# Designing a nanobody against a Pseudomonas tetratricopeptide repeat protein

The target is a tetratricopeptide repeat protein from Pseudomonas: MACYPVDADIAAYNDLGFYFAEGGEQHLWAMQIYEKLLDLAPGRIPLQLNVADSLWALGQHDDAKSHYAIYRDAMLTKAPANRIPDRVQLRLK

The starting nanobody, numbered sequentially like the target: DVQLVESGGGSVQAGGSLRLSCAASGRTSIIDIMAWFRQAPGKEREFVVAILWSSGETSYADSVKGRFTISVDNAKDTVYLQMNSLKPEDTAVYYCAAYLDDRRKGRLSGYWGLGTQVTVSS

The predicted pose of the binder on its target:
């Protein structure tokens, strides 16, 4: 029987969603994974970036901007602005 | 919630083939995704392949594409990994993983098998 903590389970799902999003054609069902994760753990900062990136790739730029803004604001309270990927500010214009 | 039992590992010469099986039991009706991962000594666990249970859609790691094939026997709740043209760098413990979506409880979870050893000698 395999067993591990709930946080590891959420992280495992997040990594899988990211893998499918990076495969290009799979952004639509990567978003299905991300939507499940947003329902359960909306405060995970890396999730907000992954969601925004996939929405942007799907052409849903206004929705993507909402998630980029959440990511940027959270990162600015935790880290210097130079740790925020350049695409975040560029896409928020 | 589910138990995963891998089998089919073993030793083979480079260029050979092996077929891994992963039998799932328990709450298999809520399986969302099945996957294979592998871990070589001293390395991090790496993704090999995943299959969406409902659609049969698959995604393979580049390092195995064209050599490995995942398939499903829904009646037995079993996934298979056919591994052809094996290379020494494929040597690893192979782990089956199941990702469950319990919509009634709003819970996502993941389960791993204990793994099966694959050794490819030159």
């Amino acid at each position: 029987m395999a067993c591990y903590p709930v946080d590891a389970d959420i992280a495992a799902y997040n990594d899988l969603g990211f893998y499918f999003a990076e495969g290009g054609e799979q952004h639509l069902w990567a978003m299905q994974i991300y939507e499940k994760l947003l329902d359960l753990a909306p405060g995970r900062i890396p999730l907000q970036l992954n969601v925004a990136d996939s929405l942007w790739a799907l052409g849903q730029h206004d929705d993507a901007k909402s998630h980029y803004a959440i990511y940027r604001d959270a990162m600015l309270t935790k880290a210097p602005a130079n740790r925020i990927p350049d695409r975040v500010q560029l896409r928020l214009k | 919630d589910v138990q995963l039992v891998e089998s089919g590992g073993g030793s083979v010469q480079a260029g050979g083939s092996l077929r891994l099986s992963c039998a799932a039991s328990g709450r298999t009706s809520i399986i969302d995704i099945m996957a294979w991962f592998r871990q070589a000594p001293g390395k991090e666990r790496e993704f090999v392949v995943a299959i969406l249970w409902s659609s049969g859609e698959t995604s393979y790691a580049d390092s195995v594409k064209g050599r490995f094939t995942i398939s499903v026997d829904n009646a037995k709740d079993t996934v298979y990994l056919q591994m052809n043209s094996l290379k020494p760098e494929d040597t690893a413990v192979y782990y089956c993983a199941a990702y469950l979506d319990d919509r009634r409880k709003g819970r996502l979870s993941g389960y791993w098998g204990l793994g099966t050893q694959v050794t490819v000698s030159s």

Nothing here is measured in a lab: every structure and every effect is a computer prediction.

## CDR3 and the target's hydrophobic patch

True or false: the p.Leu108Glu variant is predicted to bind less tightly than the starting design. True, it is. In the binder's third binding loop, CDR3, Leu108 rests against target Tyr13, Leu37 and Leu40. Glutamate brings a charge to that greasy patch, which is probably costly, although the variant has no reliable pose to inspect.

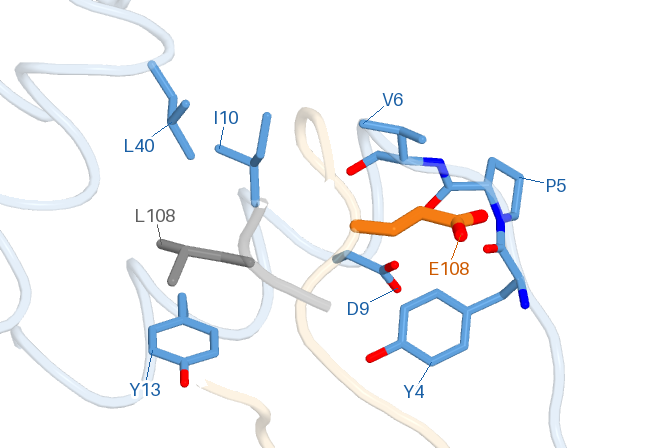
Close-up of p.Leu108Glu laid onto the earlier pose, with the old side chain gray, the new one orange and target residues, including Tyr13 and Leu40, blue. Here and below, any dashes link polar atoms that lie close in one sampled model; the discussion ignores those that don't recur across predictions.

Is the p.Leu108Lys variant a poorer binder than the starting design? Yes, it is predicted to be poorer, and its placement is uncertain. Since both charges do worse, the likely problem is losing leucine's nonpolar fit.

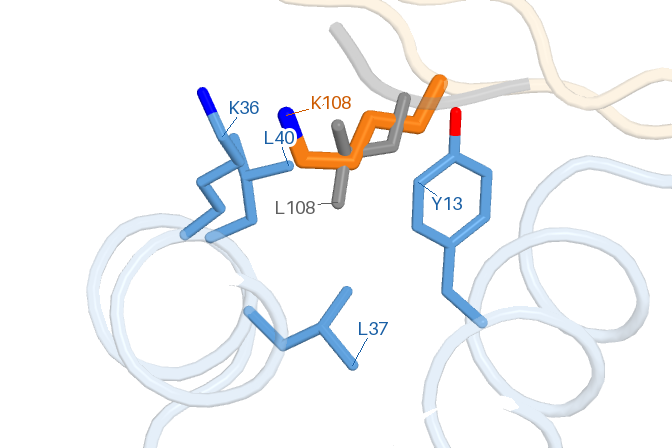
The p.Leu108Lys replacement beside target Tyr13, Lys36, Leu37 and Leu40.

What is the effect of p.Ala50Ile together with p.Leu108Lys? Negative, by prediction. The binder's Ala50, in CDR2, touches target Phe20, but where the larger isoleucine would sit is unresolved. The lysine already hurts alone, so we learn only that isoleucine does not rescue it.

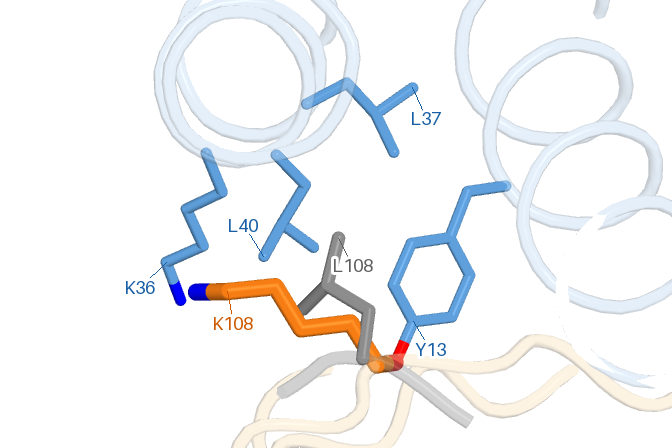
The p.Leu108Lys half of this pair, with target Tyr13, Lys36, Leu37 and Leu40.

## Polar contacts of CDR1 and CDR3

Is the p.Asp32Trp variant an improvement over the starting design? No, its predicted binding is on par. In CDR1, Asp32 hydrogen-bonds to target Tyr13 and forms a salt bridge with target Lys36. Tryptophan cannot keep that bridge, and without a dependable pose the even result goes unexplained. Asp32 stays.

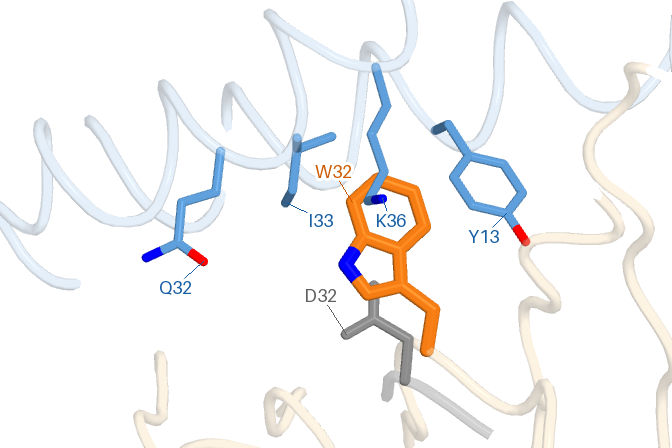
The p.Asp32Trp replacement near target Tyr13, Gln32, Ile33 and Lys36.

True or false: p.Asp101Tyr loosens predicted binding relative to the starting design. True, it does. Asp101 in CDR3 lies against target Lys36 and pairs with its positive charge. A neutral tyrosine gives up that attraction, a plausible cause, though the new geometry is uncertain.

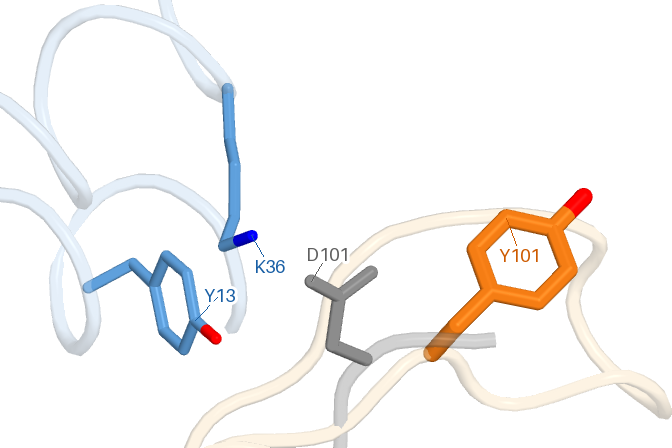
The p.Asp101Tyr replacement with target Tyr13 and Lys36.

Is the p.Gly110Ser variant a poorer binder than the starting design? No, it is predicted to bind better, and becomes the best design so far. Gly110 in CDR3 only grazes target Tyr4 and Asp9, whereas serine hydrogen-bonds to Asp9 through both backbone and side chain, probably anchoring the loop. In CDR2, Leu52 also gains contact with target Phe20, and Ser55 with target Trp29.

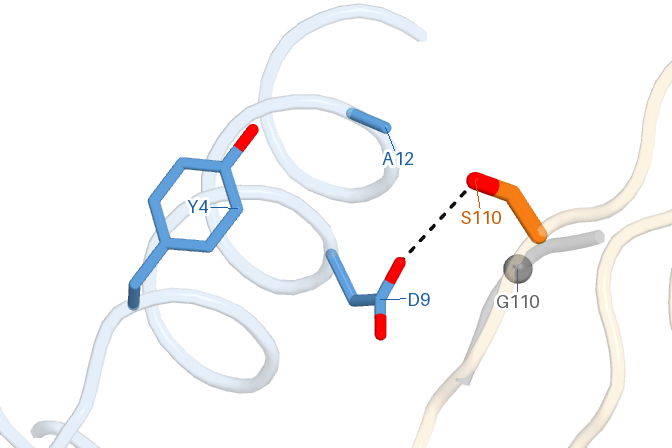
The p.Gly110Ser replacement beside target Tyr4, Asp9 and Ala12.

## CDR2 and the target's Phe20

What is the effect of adding p.Ala50Val and p.Ser109Thr? Negative for predicted binding, so neither is kept. Binder Ala50 sits against target Phe20, while Ser109 in CDR3 just brushes target Asp9 and Tyr13. Valine may crowd the phenylalanine, but with two replacements and no trustworthy pose, either could be responsible.

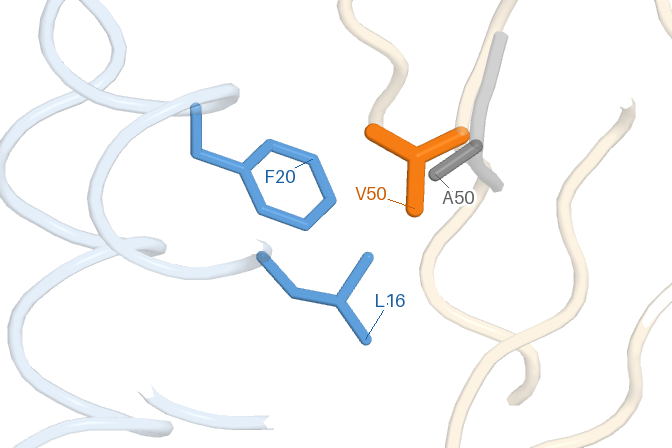
The p.Ala50Val replacement with target Leu16 and Phe20.

Does p.Thr58Ala improve on the best design so far? No, it is computed to be about level. Thr58 in CDR2 hardly reaches target Phe20 and Gln26. Alanine gains a backbone hydrogen bond to Gln26 without evident benefit, and threonine stays.

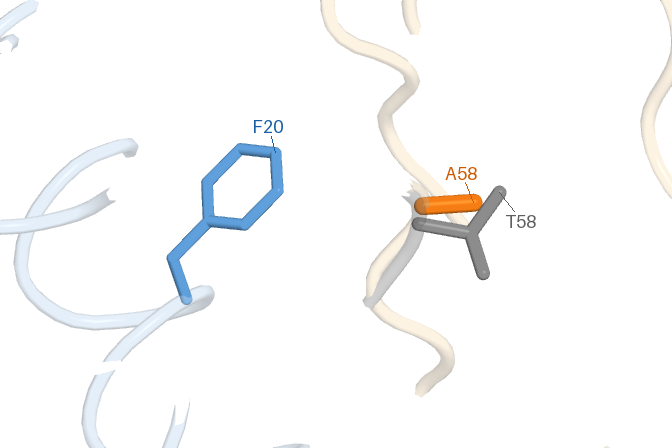
The p.Thr58Ala replacement near target Phe20.

## Around the target's Tyr13

True or false: the variant with p.Asp32Thr and p.Leu108Arg is predicted to bind less tightly than the best design so far. True, and by a wide margin. Binder Asp32 and Leu108 both contact target Tyr13. The pair removes the aspartate's bridge to target Lys36 and puts a charge at the leucine's hydrophobic site. Either could hurt, and no clear pose emerges.

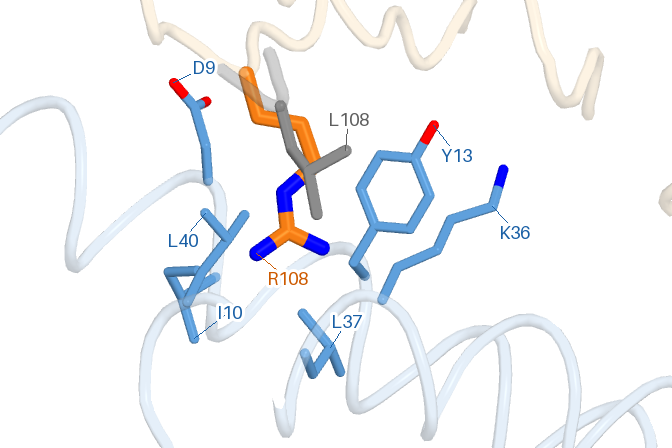
The p.Leu108Arg replacement laid onto the earlier pose, with target Tyr13, Lys36, Leu37 and Leu40.

Is the p.Leu108Tyr variant a poorer binder than the best design so far? Yes, far poorer in the prediction, with no settled placement. Tyrosine is uncharged, so avoiding charge is not enough. The patch formed by target Tyr13, Leu37 and Leu40 seems to prefer compact, branched leucine to a long ring with a polar tip.

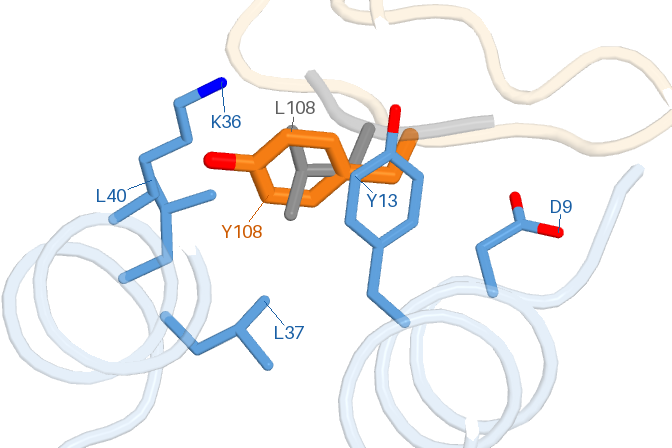
The p.Leu108Tyr replacement among target Asp9, Tyr13, Lys36, Leu37 and Leu40.

What does p.Tyr99Leu do to binding? The predicted effect is strongly positive, and it joins Ser110 in the best design so far. Tyr99 in CDR3 lies on target Ala12, Tyr13 and Leu16; leucine keeps the latter two and reaches target Ile33.

The whole binder shifts. Its own Ile33 moves from target Leu16 to Trp29, and its framework Phe37 meets target Leu16 and Phe20. Binder Asp32 loses its hydrogen bond to target Tyr13, and binder Phe47 leaves target Tyr19. The smaller side chain may let the two hydrophobic faces nest more closely.

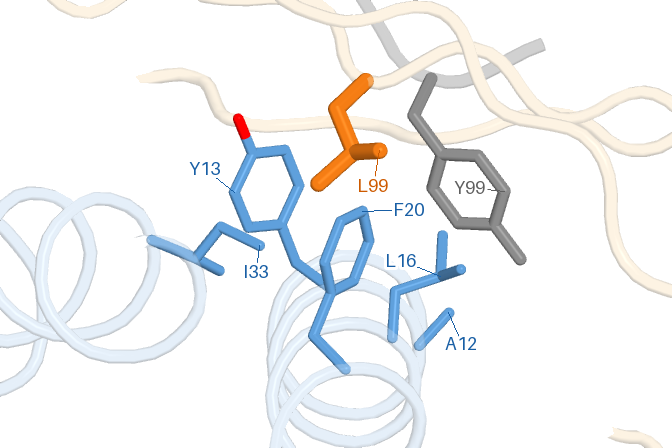
The p.Tyr99Leu replacement with target Ala12, Tyr13, Leu16, Phe20 and Ile33.

Is the variant with p.Ala50Ser and p.Leu108Pro an improvement on that design? No, it is a large predicted step backward. By now binder Ala50 touches target Phe20 and Trp29, and binder Leu108 touches target Tyr13, Lys36, Leu37 and Leu40. Serine adds polarity beside aromatic rings, and proline may distort CDR3, but the pose is unreliable and their effects cannot be separated.

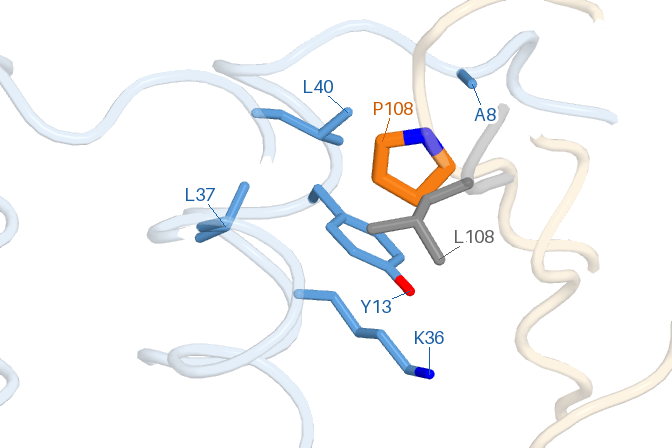
The p.Leu108Pro replacement near target Tyr13, Lys36, Leu37 and Leu40.

## Around the target's Trp29 and Lys36

True or false: p.Ile33Thr with p.Ser59Leu weakens predicted binding relative to the best design so far. True, greatly. The binder's Ile33, in CDR1, presses against target Trp29 and Ile33, while Ser59 in CDR2 touches that tryptophan and hydrogen-bonds to target Gln26. Threonine offers less nonpolar surface, and leucine lacks serine's hydroxyl. Either loss could matter, and the variant cannot be placed with confidence.

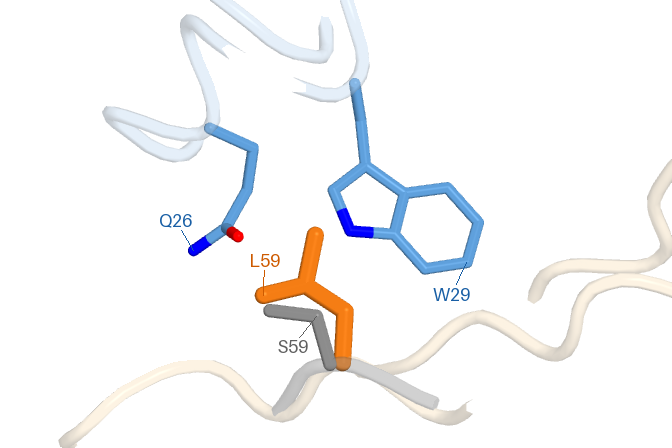
The p.Ser59Leu replacement laid onto the earlier pose, with target Gln26 and Trp29.

Is the variant with p.Leu52Arg and p.Arg104Pro a poorer binder than the best design so far? No, it is predicted to be better, and both replacements carry forward. In CDR2, arginine keeps leucine's contact with target Trp29 and adds a hydrogen bond to target Gln32, despite approaching the target's positive Lys36. Position 104 in CDR3 makes no lasting target contact before or after, though proline might stiffen the loop. Neither can take sole credit.

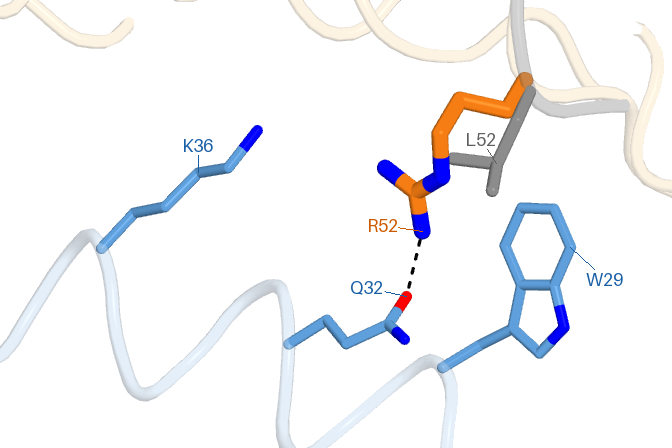
The p.Leu52Arg replacement beside target Trp29, Gln32 and Lys36.

What is the effect of p.Arg52Ile on this new design? Strongly negative for predicted binding, so arginine stays. Isoleucine touches target Phe20 and Trp29 but cannot hydrogen-bond to Gln32. The pose shifts: binder Ile33 returns from target Trp29 to Leu16, binder Asp32 regains target Tyr13, and binder Ala35 and Phe37 lose target Phe20 and Leu16, respectively. With Pro104 unchanged, this suggests that Arg52 helps hold the favored orientation.

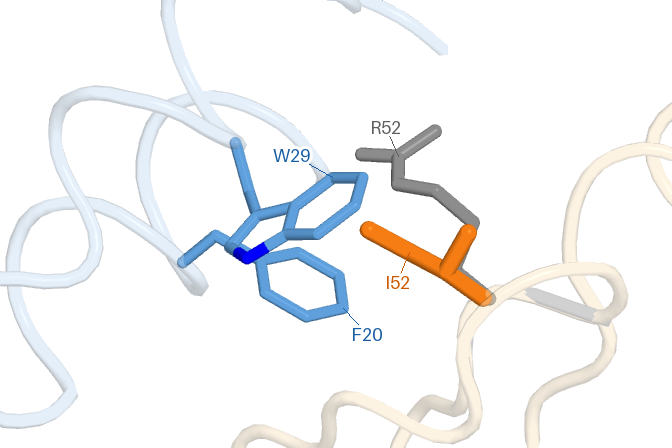
The p.Arg52Ile replacement, with the old binder laid onto the new pose, near target Phe20 and Trp29.

Do p.Arg103Lys and p.Ser109Asp together improve on the best design so far? No, they are a predicted step backward. Arg103 in CDR3 lies along target Lys36 and Leu40 and forms a salt bridge with target Asp39. Lysine loses these contacts yet remains near Lys36's like charge, while binder Asp109 brings a negative charge close to target Asp9. Either change may outweigh a new contact between binder Arg45 and target Tyr19.

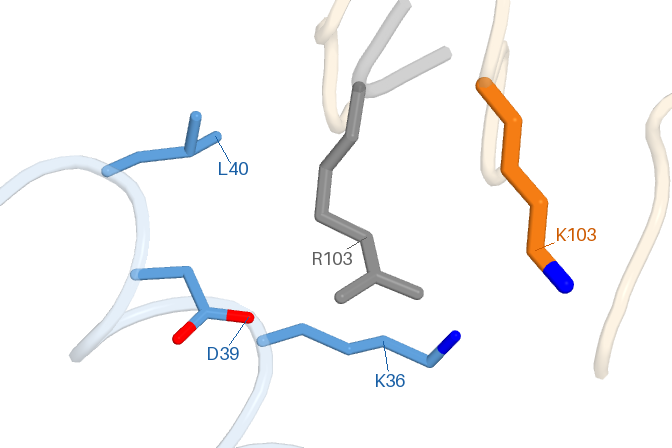
The p.Arg103Lys replacement with target Lys36, Asp39 and Leu40.

## The whole interface

The best design overall carries p.Leu52Arg, p.Tyr99Leu, p.Arg104Pro and p.Gly110Ser. It is predicted to bind far better than the starting design, with a confidently modelled interface.

Its sequence is: DVQLVESGGGSVQAGGSLRLSCAASGRTSIIDIMAWFRQAPGKEREFVVAIRWSSGETSYADSVKGRFTISVDNAKDTVYLQMNSLKPEDTAVYYCAALLDDRPKGRLSSYWGLGTQVTVSS

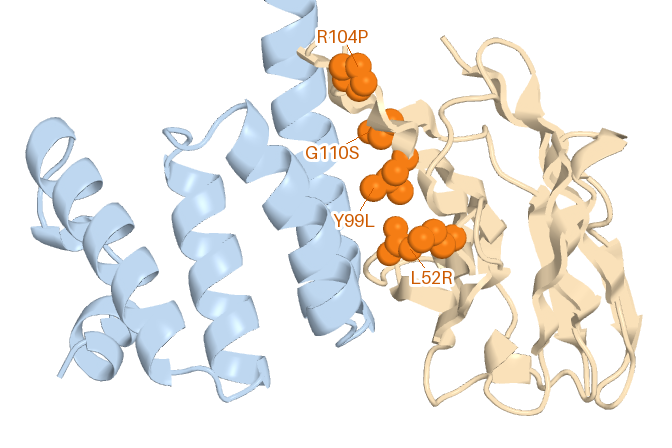
The final complex, with the target pale blue, the binder pale orange and side chains that differ from the start as orange spheres.

The predictions favor a hydrophobic center fitted to the target's helices. Leucine suits binder position 99, against target Tyr13, Leu16 and Ile33, and position 108, against target Tyr13, Leu37 and Leu40. Binder Ile33, Phe37, Phe47 and the small Ala50 cover the surface around target Phe20 and Trp29.

Around that center, they favor matched polar partners: binder Ser110 for target Asp9, binder Arg52 for target Gln32, binder Asp101 for target Lys36 and, less certainly, binder Arg103 for target Asp39.

They argue against a charge or tyrosine at binder position 108, tyrosine at 101 and isoleucine at 52. Replacements at 33, 50, 59, 103 and 109 also warrant caution, though these fare poorly only in pairs and are untested alone.